# Reading a nanobody interface on a PepSY domain

A methionine stands out on one helix of this target, a PepSY domain-containing protein from Rhodobacterales. Around it, helices, strands and loops form the site approached by a nanobody of 113 residues. The structures and binding effects described here are computed estimates, not measurements.

Target sequence: MTDQNPPDDPAPLVTRDESGFTVDATLIAQGLDLPLHAIARAMSTGAITTRHERGEGEDEGRFRLNFLYRGRTFRLTVDGEGRIISQARFGAAPE

Starting nanobody: EVQLVESGGGVVQPGGSLRLSCVASRIIVSLRDMAWYRQTPGNQRDWLATIFADGIKVYADSVKGRFTVSRDNAKNTVYLQMNSLRPEDTALYYCRDDNYDYWGQGTLVTVSS

This is the structural model for those sequences.
């Protein structure tokens, strides 16, 4: 497999293959306002759920990947290769 | 009753590869959030990877880049491809349907030189 990344680039936070998208757990933790050490427990309890949306019309070629946790939503908008177009958070706890 | 049968464990050298299989009955794996765990003696099960019903995949940092979760819906099977194995990957590996708290019997992976 040819590596298309330049030297010293960090690993992509979202990638896609024929089976679907892969999303980095650290990015999910940050987006859901979870401590990094809590992500494994949140995943293992089934408390995080997902919703996958495909864009149509003007949004063709874009995808929304939503992660939901205890009333919080972290939304990634990505292209067909997993490049992040935008990020949004809803229902985040006040700071 | 739901059954999950793990297989594919064995003894490999460091740097080696194994593919684990989890064959499910009485559930449809593509409709479930399915996950892999491992357990060493005296410790709790550690979460490794989840493949969500919609196909999104997430990995624990300890296995990211080395392990790949996948499924074959026609065979109702979830896989864990394990590459670049290390001695610390030695454990009993389990498949789980997160929605129903069902556990398979586990398959033993031993990584030793």
């Amino acid at each position: 497999m040819t590596d298309q990344n330049p030297p010293d680039d960090p690993a992509p936070l979202v990638t896609r293959d024929e089976s679907g998208f892969t999303v980095d757990a650290t990015l999910i933790a940050q987006g859901l306002d979870l401590p990094l050490h809590a992500i494994a427990r949140a995943m293992s309890t089934g408390a995080i759920t997902t919703r996958h949306e495909r864009g149509e019309g003007e949004d063709e070629g874009r995808f929304r990947l939503n992660f939901l946790y205890r009333g919080r939503t972290f939304r990634l908008t990505v292209d067909g290769e997993g490049r992040i177009i935008s990020q949004a958070r809803f229902g985040a706890a006040p700071e | 009753e739901v059954q999950l049968v793990e297989s594919g464990g064995g003894v490999v050298q460091p740097g080696g590869s194994l593919r684990l299989s989890c064959v499910a009955s009485r559930i449809i794996v593509s409709l479930r959030d399915m996950a892999w765990y491992r357990q060493t003696p005296g410790n709790q099960r550690d979460w490794l990877a989840t493949i969500f019903a919609d196909g999104i995949k997430v990995y624990a940092d300890s296995v990211k880049g080395r392990f790949t979760v996948s499924r074959d819906n026609a065979k109702n099977t979830v896989y864990l491809q394990m590459n670049s194995l290390r001695p610390e990957d030695t454990a009993l590996y389990y498949c789980r349907d997160d929605n129903y708290d069902y556990w398979g019997q586990g398959t033993l992976v031993t990584v030793s030189s």

Numbering runs sequentially along each chain and follows no antibody scheme. Every substitution is in the nanobody, and each variant is compared with its parent, the best design up to that point. The starting nanobody is the first parent.

## Variant 1

Problem: What do T50R/V58T, both in CDR2, do to predicted affinity?

Solution: It falls sharply, and the parent stays. Binder Thr50 only grazes target Met43, while binder Val58 rests against target Ala25, Ile28 and Met43. The variant has no reliable pose, so its contacts are unknown. A long, charged arginine and a polar threonine could each suit this hydrophobic patch poorly, but their effects cannot be separated.

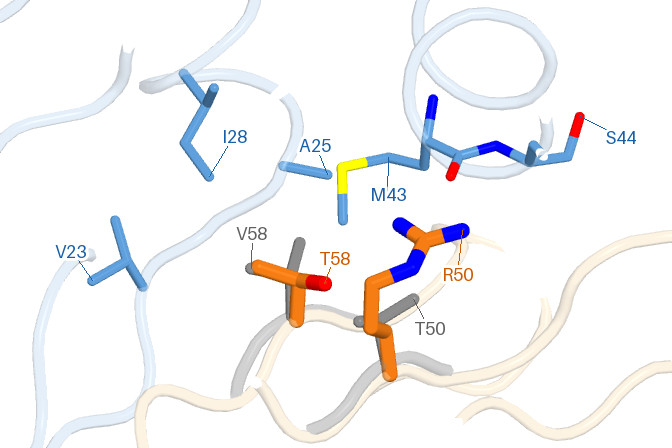
T50R/V58T laid onto the parent's pose near target Ala25, Ile28 and Met43, with old side chains gray, new ones orange and target residues blue. Throughout, dashed lines are the polar contacts of just the one model drawn; the text counts only contacts that most of the models share.

## Variant 2

Problem: How does V58M fare on its own?

Solution: Predicted affinity is much lower, and the substitution is dropped. The model cannot place this nanobody with confidence. Methionine is hydrophobic like valine, but longer and unbranched, which suggests that shape matters in the space between target Ala25, Ile28 and Met43.

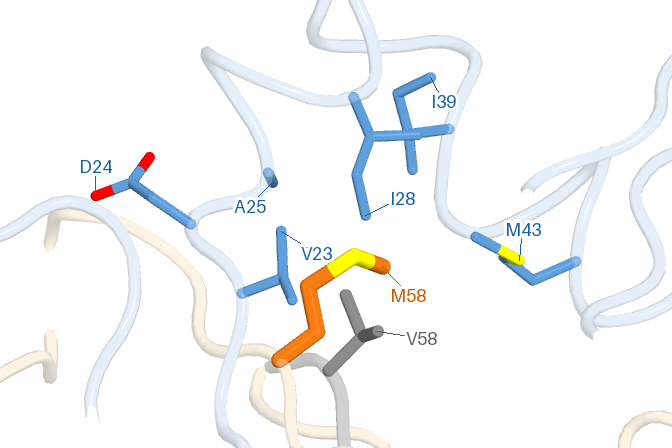
V58M beside target Ala25, Ile28 and Met43.

## Variant 3

Problem: What follows from V58A/Y59G, which shrink neighboring CDR2 side chains?

Solution: The predicted effect is strongly negative, so the parent is retained. Alanine has less to offer the patch that binder Val58 fills, and glycine removes the ring that binder Tyr59 lays against target Thr22. No dependable pose emerges. Lost packing and a looser backbone are both plausible causes.

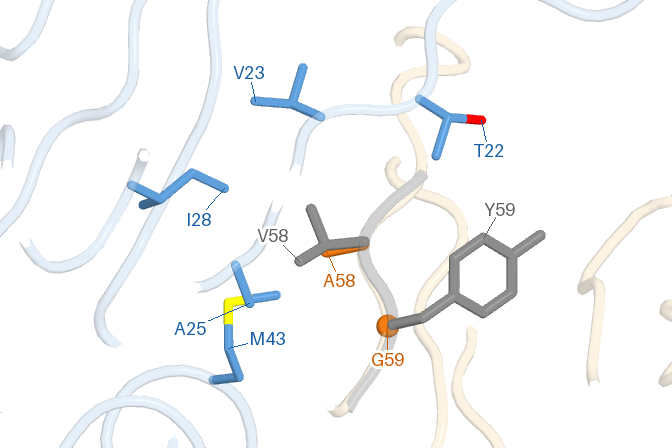
V58A/Y59G laid onto the parent's pose near target Thr22, Ala25, Ile28 and Met43.

## Variant 4

Problem: T50S/D54E are conservative changes in CDR2. How does the modelled interaction respond?

Solution: It gets weaker, and neither substitution is kept. Binder Ser50 skims target Met43 just as threonine does. Binder Asp54 hydrogen bonds to target Thr50 and the backbone of target His52, whereas Glu54 only packs against His52. The hydrogen bond from framework Tyr37 to the backbone of target Ser44 also disappears. Glutamate's extra carbon may carry its carboxylate past its partners, although T50S could contribute too.

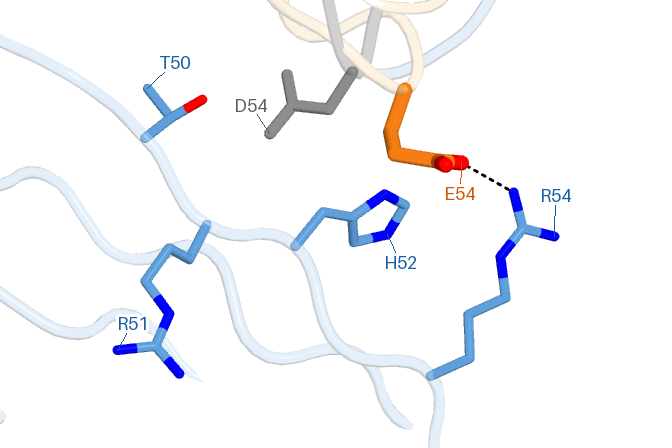
D54E beside target Thr50, Arg51 and His52.

## Variant 5

Problem: What is the effect of F52L/D54E/Y59H in CDR2?

Solution: Predicted affinity drops steeply, leaving the parent in place. In the parent, binder Phe52 lies across target Met43, Ile48 and Thr50, and leucine may cover that surface less well. Glu54 again lengthens a hydrogen-bonding side chain, and His59 offers target Thr22 a smaller, more polar ring. With no trustworthy pose, the cause remains open.

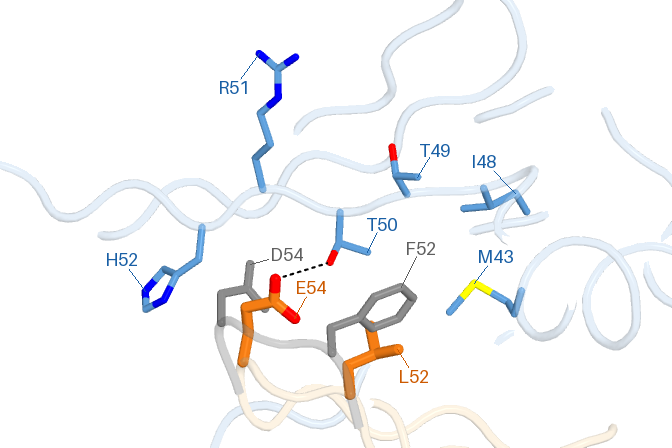
F52L/D54E near target Met43, Ile48, Thr50 and His52.

## Variant 6

Problem: How does the CDR2 combination T50V/F52Q/V58M compare with the parent?

Solution: The modelled interaction is far weaker, and the variant is discarded. All the substituted positions border target Met43 in the parent, and the variant's placement is uncertain. V58M is damaging alone, so it may account for the result. Little can be concluded about valine at binder position 50 or about replacing the Phe52 ring with a polar amide.

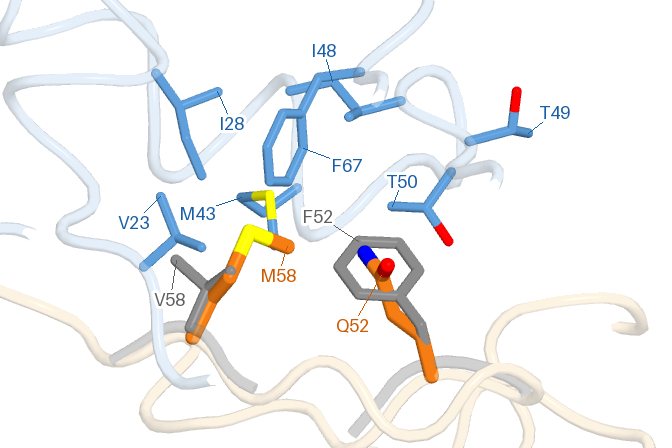
F52Q/V58M laid onto the parent's pose near target Ile28, Met43, Ile48 and Thr50.

## Variant 7

Problem: What happens with F52Y/K57L, also in CDR2?

Solution: A large fall in predicted affinity rules this pair out. Binder Lys57 forms a salt bridge with target Asp17 and a hydrogen bond with target Ser19, and its backbone pairs with that of target Phe21 and Val23. Leucine cannot supply the polar side-chain contacts, while Tyr52 adds a hydroxyl near a largely nonpolar surface. Either might explain why the model finds no convincing pose.

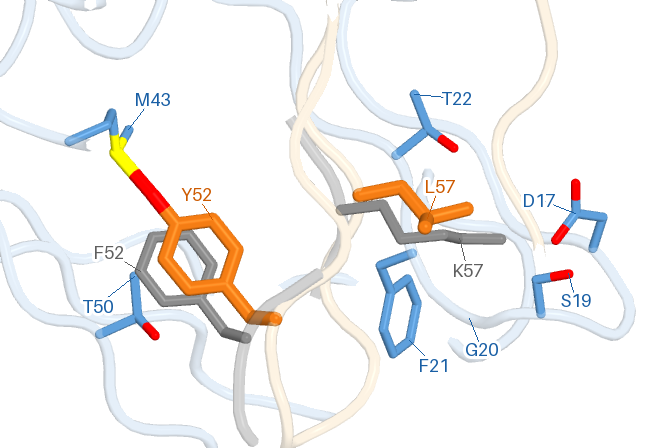
F52Y/K57L near target Asp17, Ser19, Met43 and Thr50.

## Variant 8

Problem: Where do the adjacent CDR2 substitutions D54T/G55S take predicted affinity?

Solution: It rises, and this variant becomes the parent. Binder Thr54 keeps the hydrogen bond to target Thr50. It gives up the bond to the backbone of target His52, but packs along target Thr50, Arg51 and His52, where aspartate packs only against His52. Ser55, like glycine, merely brushes target Ser19, Gly20 and Phe21. Threonine's pairing of a hydroxyl with a methyl group plausibly suits this strand, though neither substitution is tested alone.

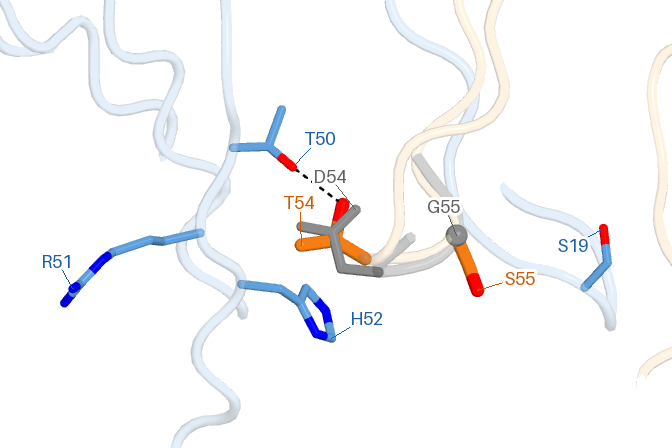
D54T/G55S beside target Ser19, Thr50, Arg51 and His52.

## Variant 9

Problem: D33N removes a negative charge from CDR1. What is the predicted effect?

Solution: It is positive, and D33N is carried forward. Aspartate and asparagine both make only glancing contact with target Ile48 and Thr49, so local contacts do not explain the gain. Elsewhere, binder Asn99 in CDR3 acquires a hydrogen bond to the backbone of target Gly46. The benefit may be indirect, or a neutral amide may sit more easily at this edge.

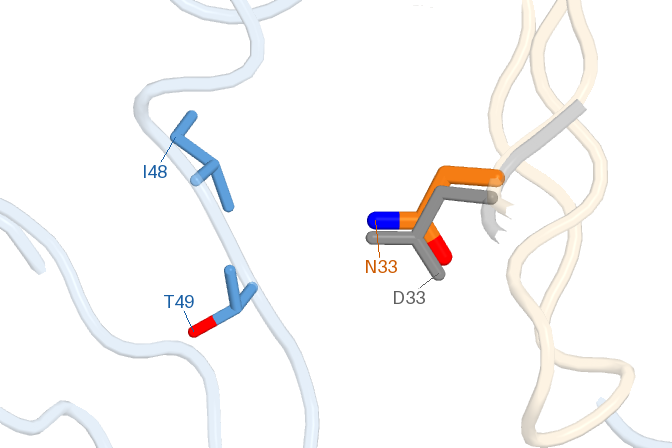
D33N beside target Ile48 and Thr49.

## Variant 10

Problem: What does V58G do in this parent?

Solution: The modelled interaction weakens greatly, so Val58 stays. Glycine has no side chain to set against target Ala25, Ile28 and Met43, and the pose becomes unreliable. Taken with V58M, this suggests that the position needs a compact hydrophobic group, with both a longer side chain and an absent one fitting badly.

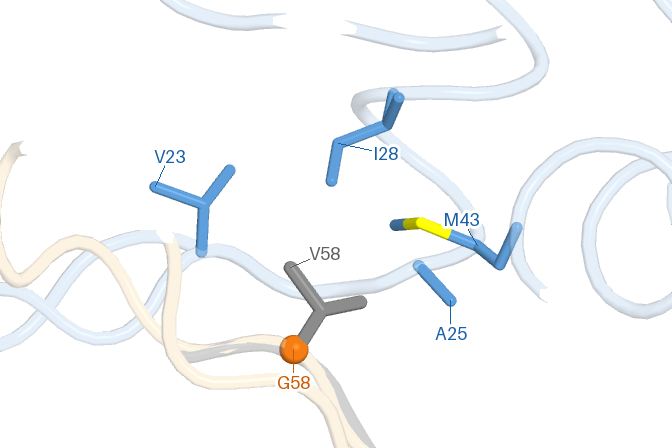
V58G beside target Ala25, Ile28 and Met43.

## Variant 11

Problem: N33M/S55R/R96Y place a substitution in each CDR. How do they fare?

Solution: Predicted affinity is far lower, and the parent is unchanged. Binder Met33 gains packing against target Gly46, and Arg55 against target Ser19. However, Tyr96 hardly reaches target Ser44, whose backbone hydrogen bonds with the parent's Arg96. The bond from binder Asn99 to target Gly46 goes as well. The added packing may be a poor trade for these polar contacts, but no single substitution can be blamed.

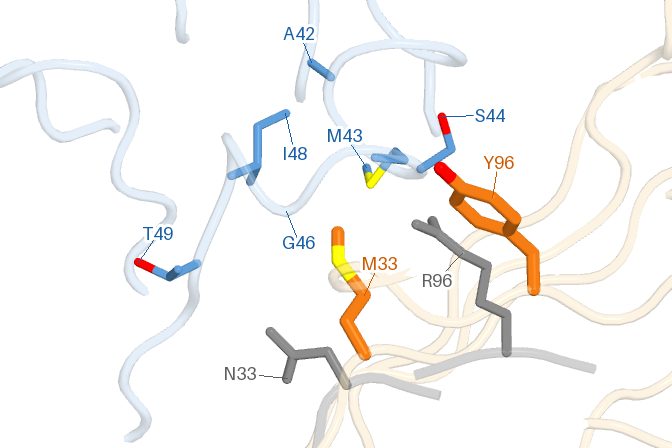
N33M/R96Y near target Ser44, Gly46, Ile48 and Thr49.

## Variant 12

Problem: What comes of A53S/D98L/Y100L, the first in CDR2 and the others in CDR3?

Solution: The modelled interaction gets stronger, making this the new parent. Binder Asp98 only skirts target Met43 through Gly46, whereas Leu98 packs against Gly46. Binder positions 53 and 100 have no stable target contact before or after.

Elsewhere, binder Tyr37 hydrogen bonds to the backbone of target Ser44, as in the starting design. Binder Trp47 now packs against Ser44, and binder Thr50 against target Met43, while the Asn99 bond to target Gly46 is lost. Replacing a carboxylate near the helix end may let the nanobody settle closer, but the gain belongs to the substitutions as a set.

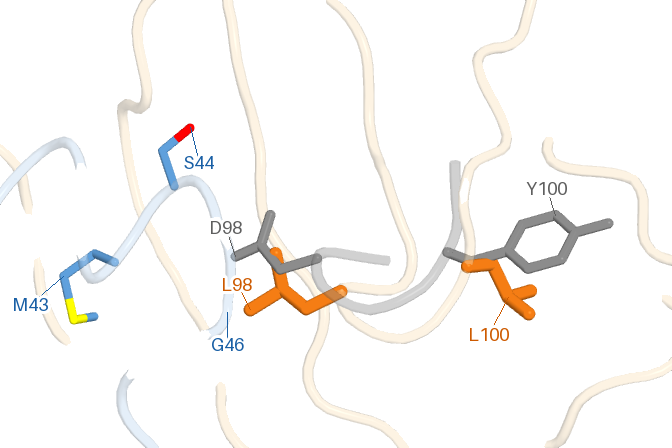
D98L/Y100L near target Met43, Ser44 and Gly46.

## Variant 13

Problem: How does predicted affinity respond to T54Q/K57A/R96Q, in CDR2 and CDR3?

Solution: It falls a long way, and none is adopted. Binder Gln54 packs only against target His52 and loses the hydrogen bond to target Thr50, much like the similarly long Glu54. Ala57 preserves the backbone pairing but loses the contacts with target Asp17 and Ser19. Gln96 no longer hydrogen bonds to target Ser44, and binder Thr50 loses its packing against target Met43.

Binder Ser55 gains a backbone hydrogen bond with target Phe21, and Leu98 packs against target Ser44. These additions apparently cannot offset the combined losses.

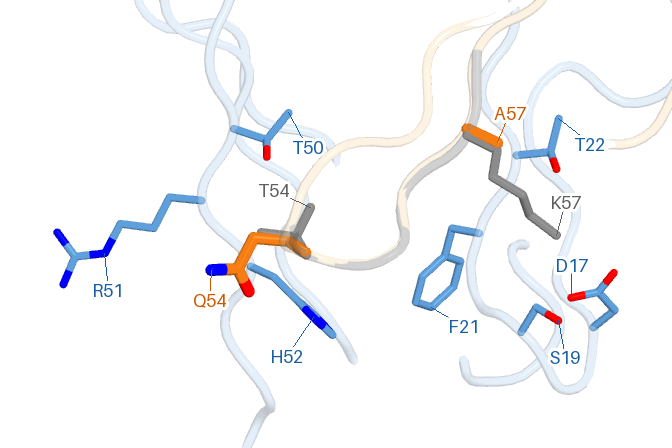
T54Q/K57A near target Asp17, Ser19, Thr50 and His52.

## Variant 14

Problem: What is the effect of adding a methyl group in CDR2 with S55T?

Solution: Predicted affinity is essentially unchanged, so Ser55 remains. Serine sits at the fringe of target Ser19, Gly20 and Phe21, while threonine hydrogen bonds to the Ser19 backbone. A bond at the rim may do little more than replace one with water.

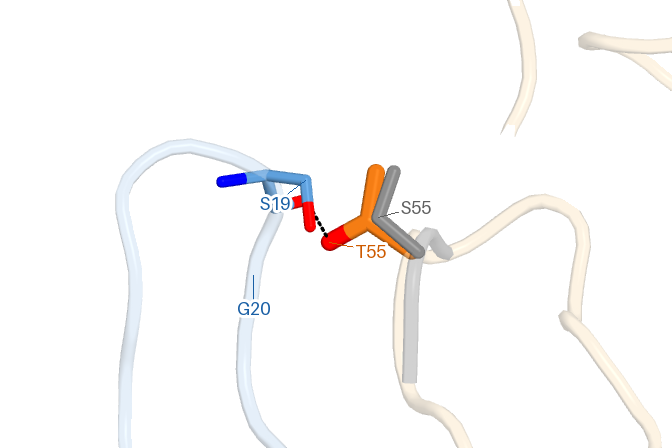
S55T beside target Ser19 and Gly20.

## Variant 15

Problem: How does I56N, in CDR2, compare with the parent?

Solution: The predicted effect is heavily negative, and Ile56 is kept. This binder isoleucine nestles against target Thr50, Leu65 and Phe67. Asparagine is similar in size but polar, and the variant cannot be docked with confidence. Its amide would probably find few partners on this mostly hydrophobic surface.

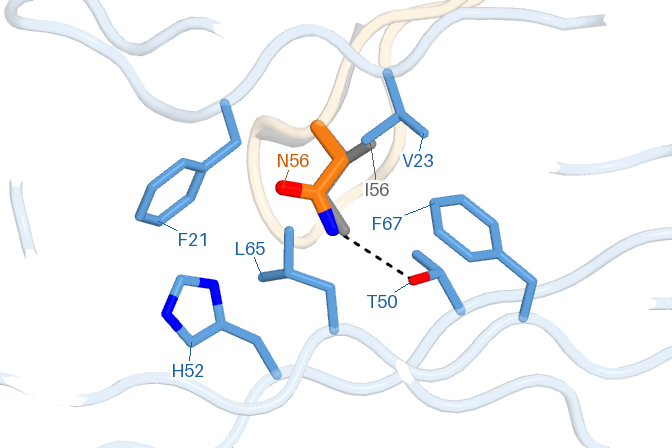
I56N beside target Thr50, Leu65 and Phe67.

## Variant 16

Problem: What does the hydrophobic substitution S55L do?

Solution: The modelled interaction holds about level, and the parent stays. Binder Leu55 packs against target Ser19 and forms a backbone hydrogen bond with target Phe21, where serine makes only light contact. Since serine, threonine and leucine perform alike, this position seems tolerant, and extra contacts here bring no clear gain.

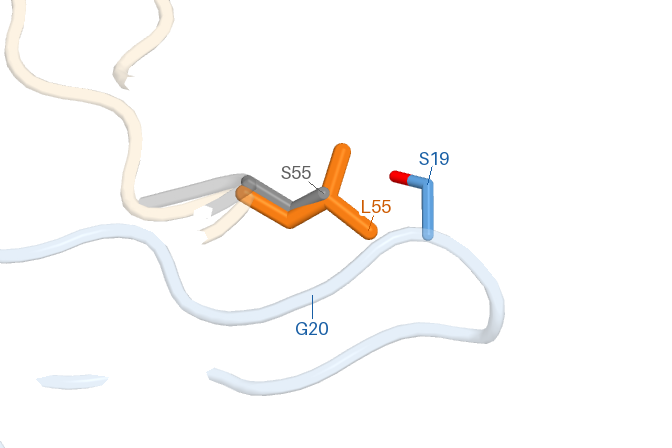
S55L beside target Ser19 and Gly20.

## Variant 17

Problem: What results from S55R/V58F/L98R, spanning CDR2 and CDR3?

Solution: Predicted affinity is much lower, and the variant is set aside. No reliable pose is found. Binder Phe58 probably crowds target Ala25, Ile28 and Met43, consistent with the sensitivity of that position. Arg98 also puts a charge where leucine packs against target Gly46, and Arg55 adds another near target Ser19, so the loss may be shared.

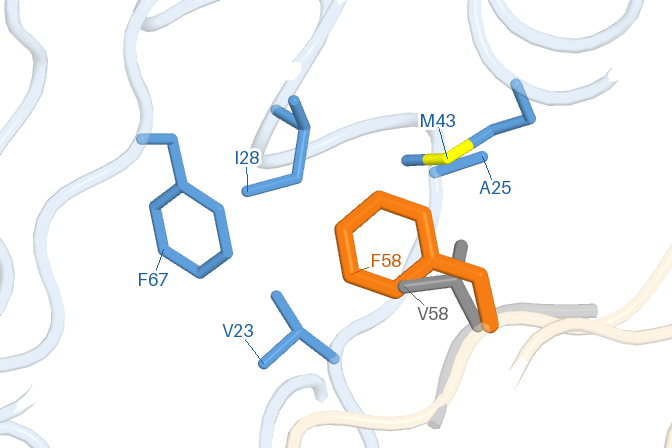
V58F beside target Ala25, Ile28 and Met43.

## The best design and what the target wants

Variant 12 is the overall best. It carries D33N/A53S/D54T/G55S/D98L/Y100L, has a confidently modelled interface, and has much higher predicted affinity than the starting nanobody.

Final nanobody: EVQLVESGGGVVQPGGSLRLSCVASRIIVSLRNMAWYRQTPGNQRDWLATIFSTSIKVYADSVKGRFTVSRDNAKNTVYLQMNSLRPEDTALYYCRDLNLDYWGQGTLVTVSS

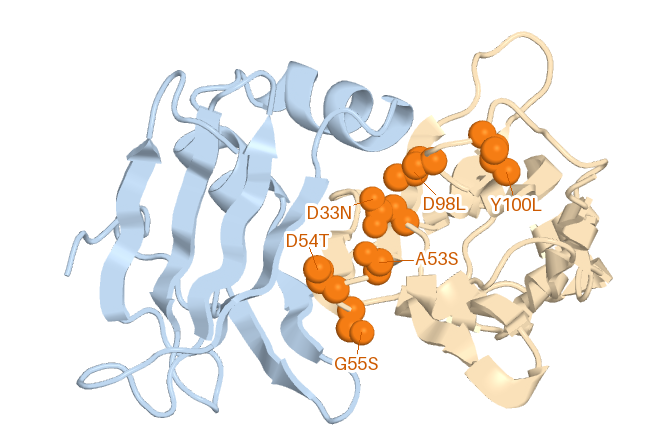
The whole final complex, with the target pale blue, the binder pale orange and side chains that differ from the start as orange spheres.

The predictions favor a closely fitted hydrophobic core. Single substitutions give the clearest evidence for binder Val58 against target Ala25, Ile28 and Met43, and for binder Ile56 against target Thr50, Leu65 and Phe67. Binder Phe52 and Trp47 add aromatic cover around target Met43, and Tyr59 rests on target Thr22. Phe52 and Tyr59 are changed only in combinations, and Trp47 is untested.

Around that core, the predictions favor well-placed polar groups. Binder Lys57 reaches target Asp17 and Ser19 while its backbone pairs with the target strand. A short hydrogen-bonding residue at binder position 54, threonine in the best design, meets target Thr50. Binder Arg96 and Tyr37 hold the backbone of target Ser44, and the untested framework Lys64 forms a salt bridge with target Asp24.

At the edges, the predictions favor neutral asparagine over aspartate at binder position 33 and, less certainly, leucine at 98. Position 55 accepts serine, threonine or leucine. The changes to avoid are resizing Val58 and making Ile56 polar. On the weaker evidence of combined substitutions, also avoid long side chains at position 54 and the loss of Phe52, Lys57 or Arg96.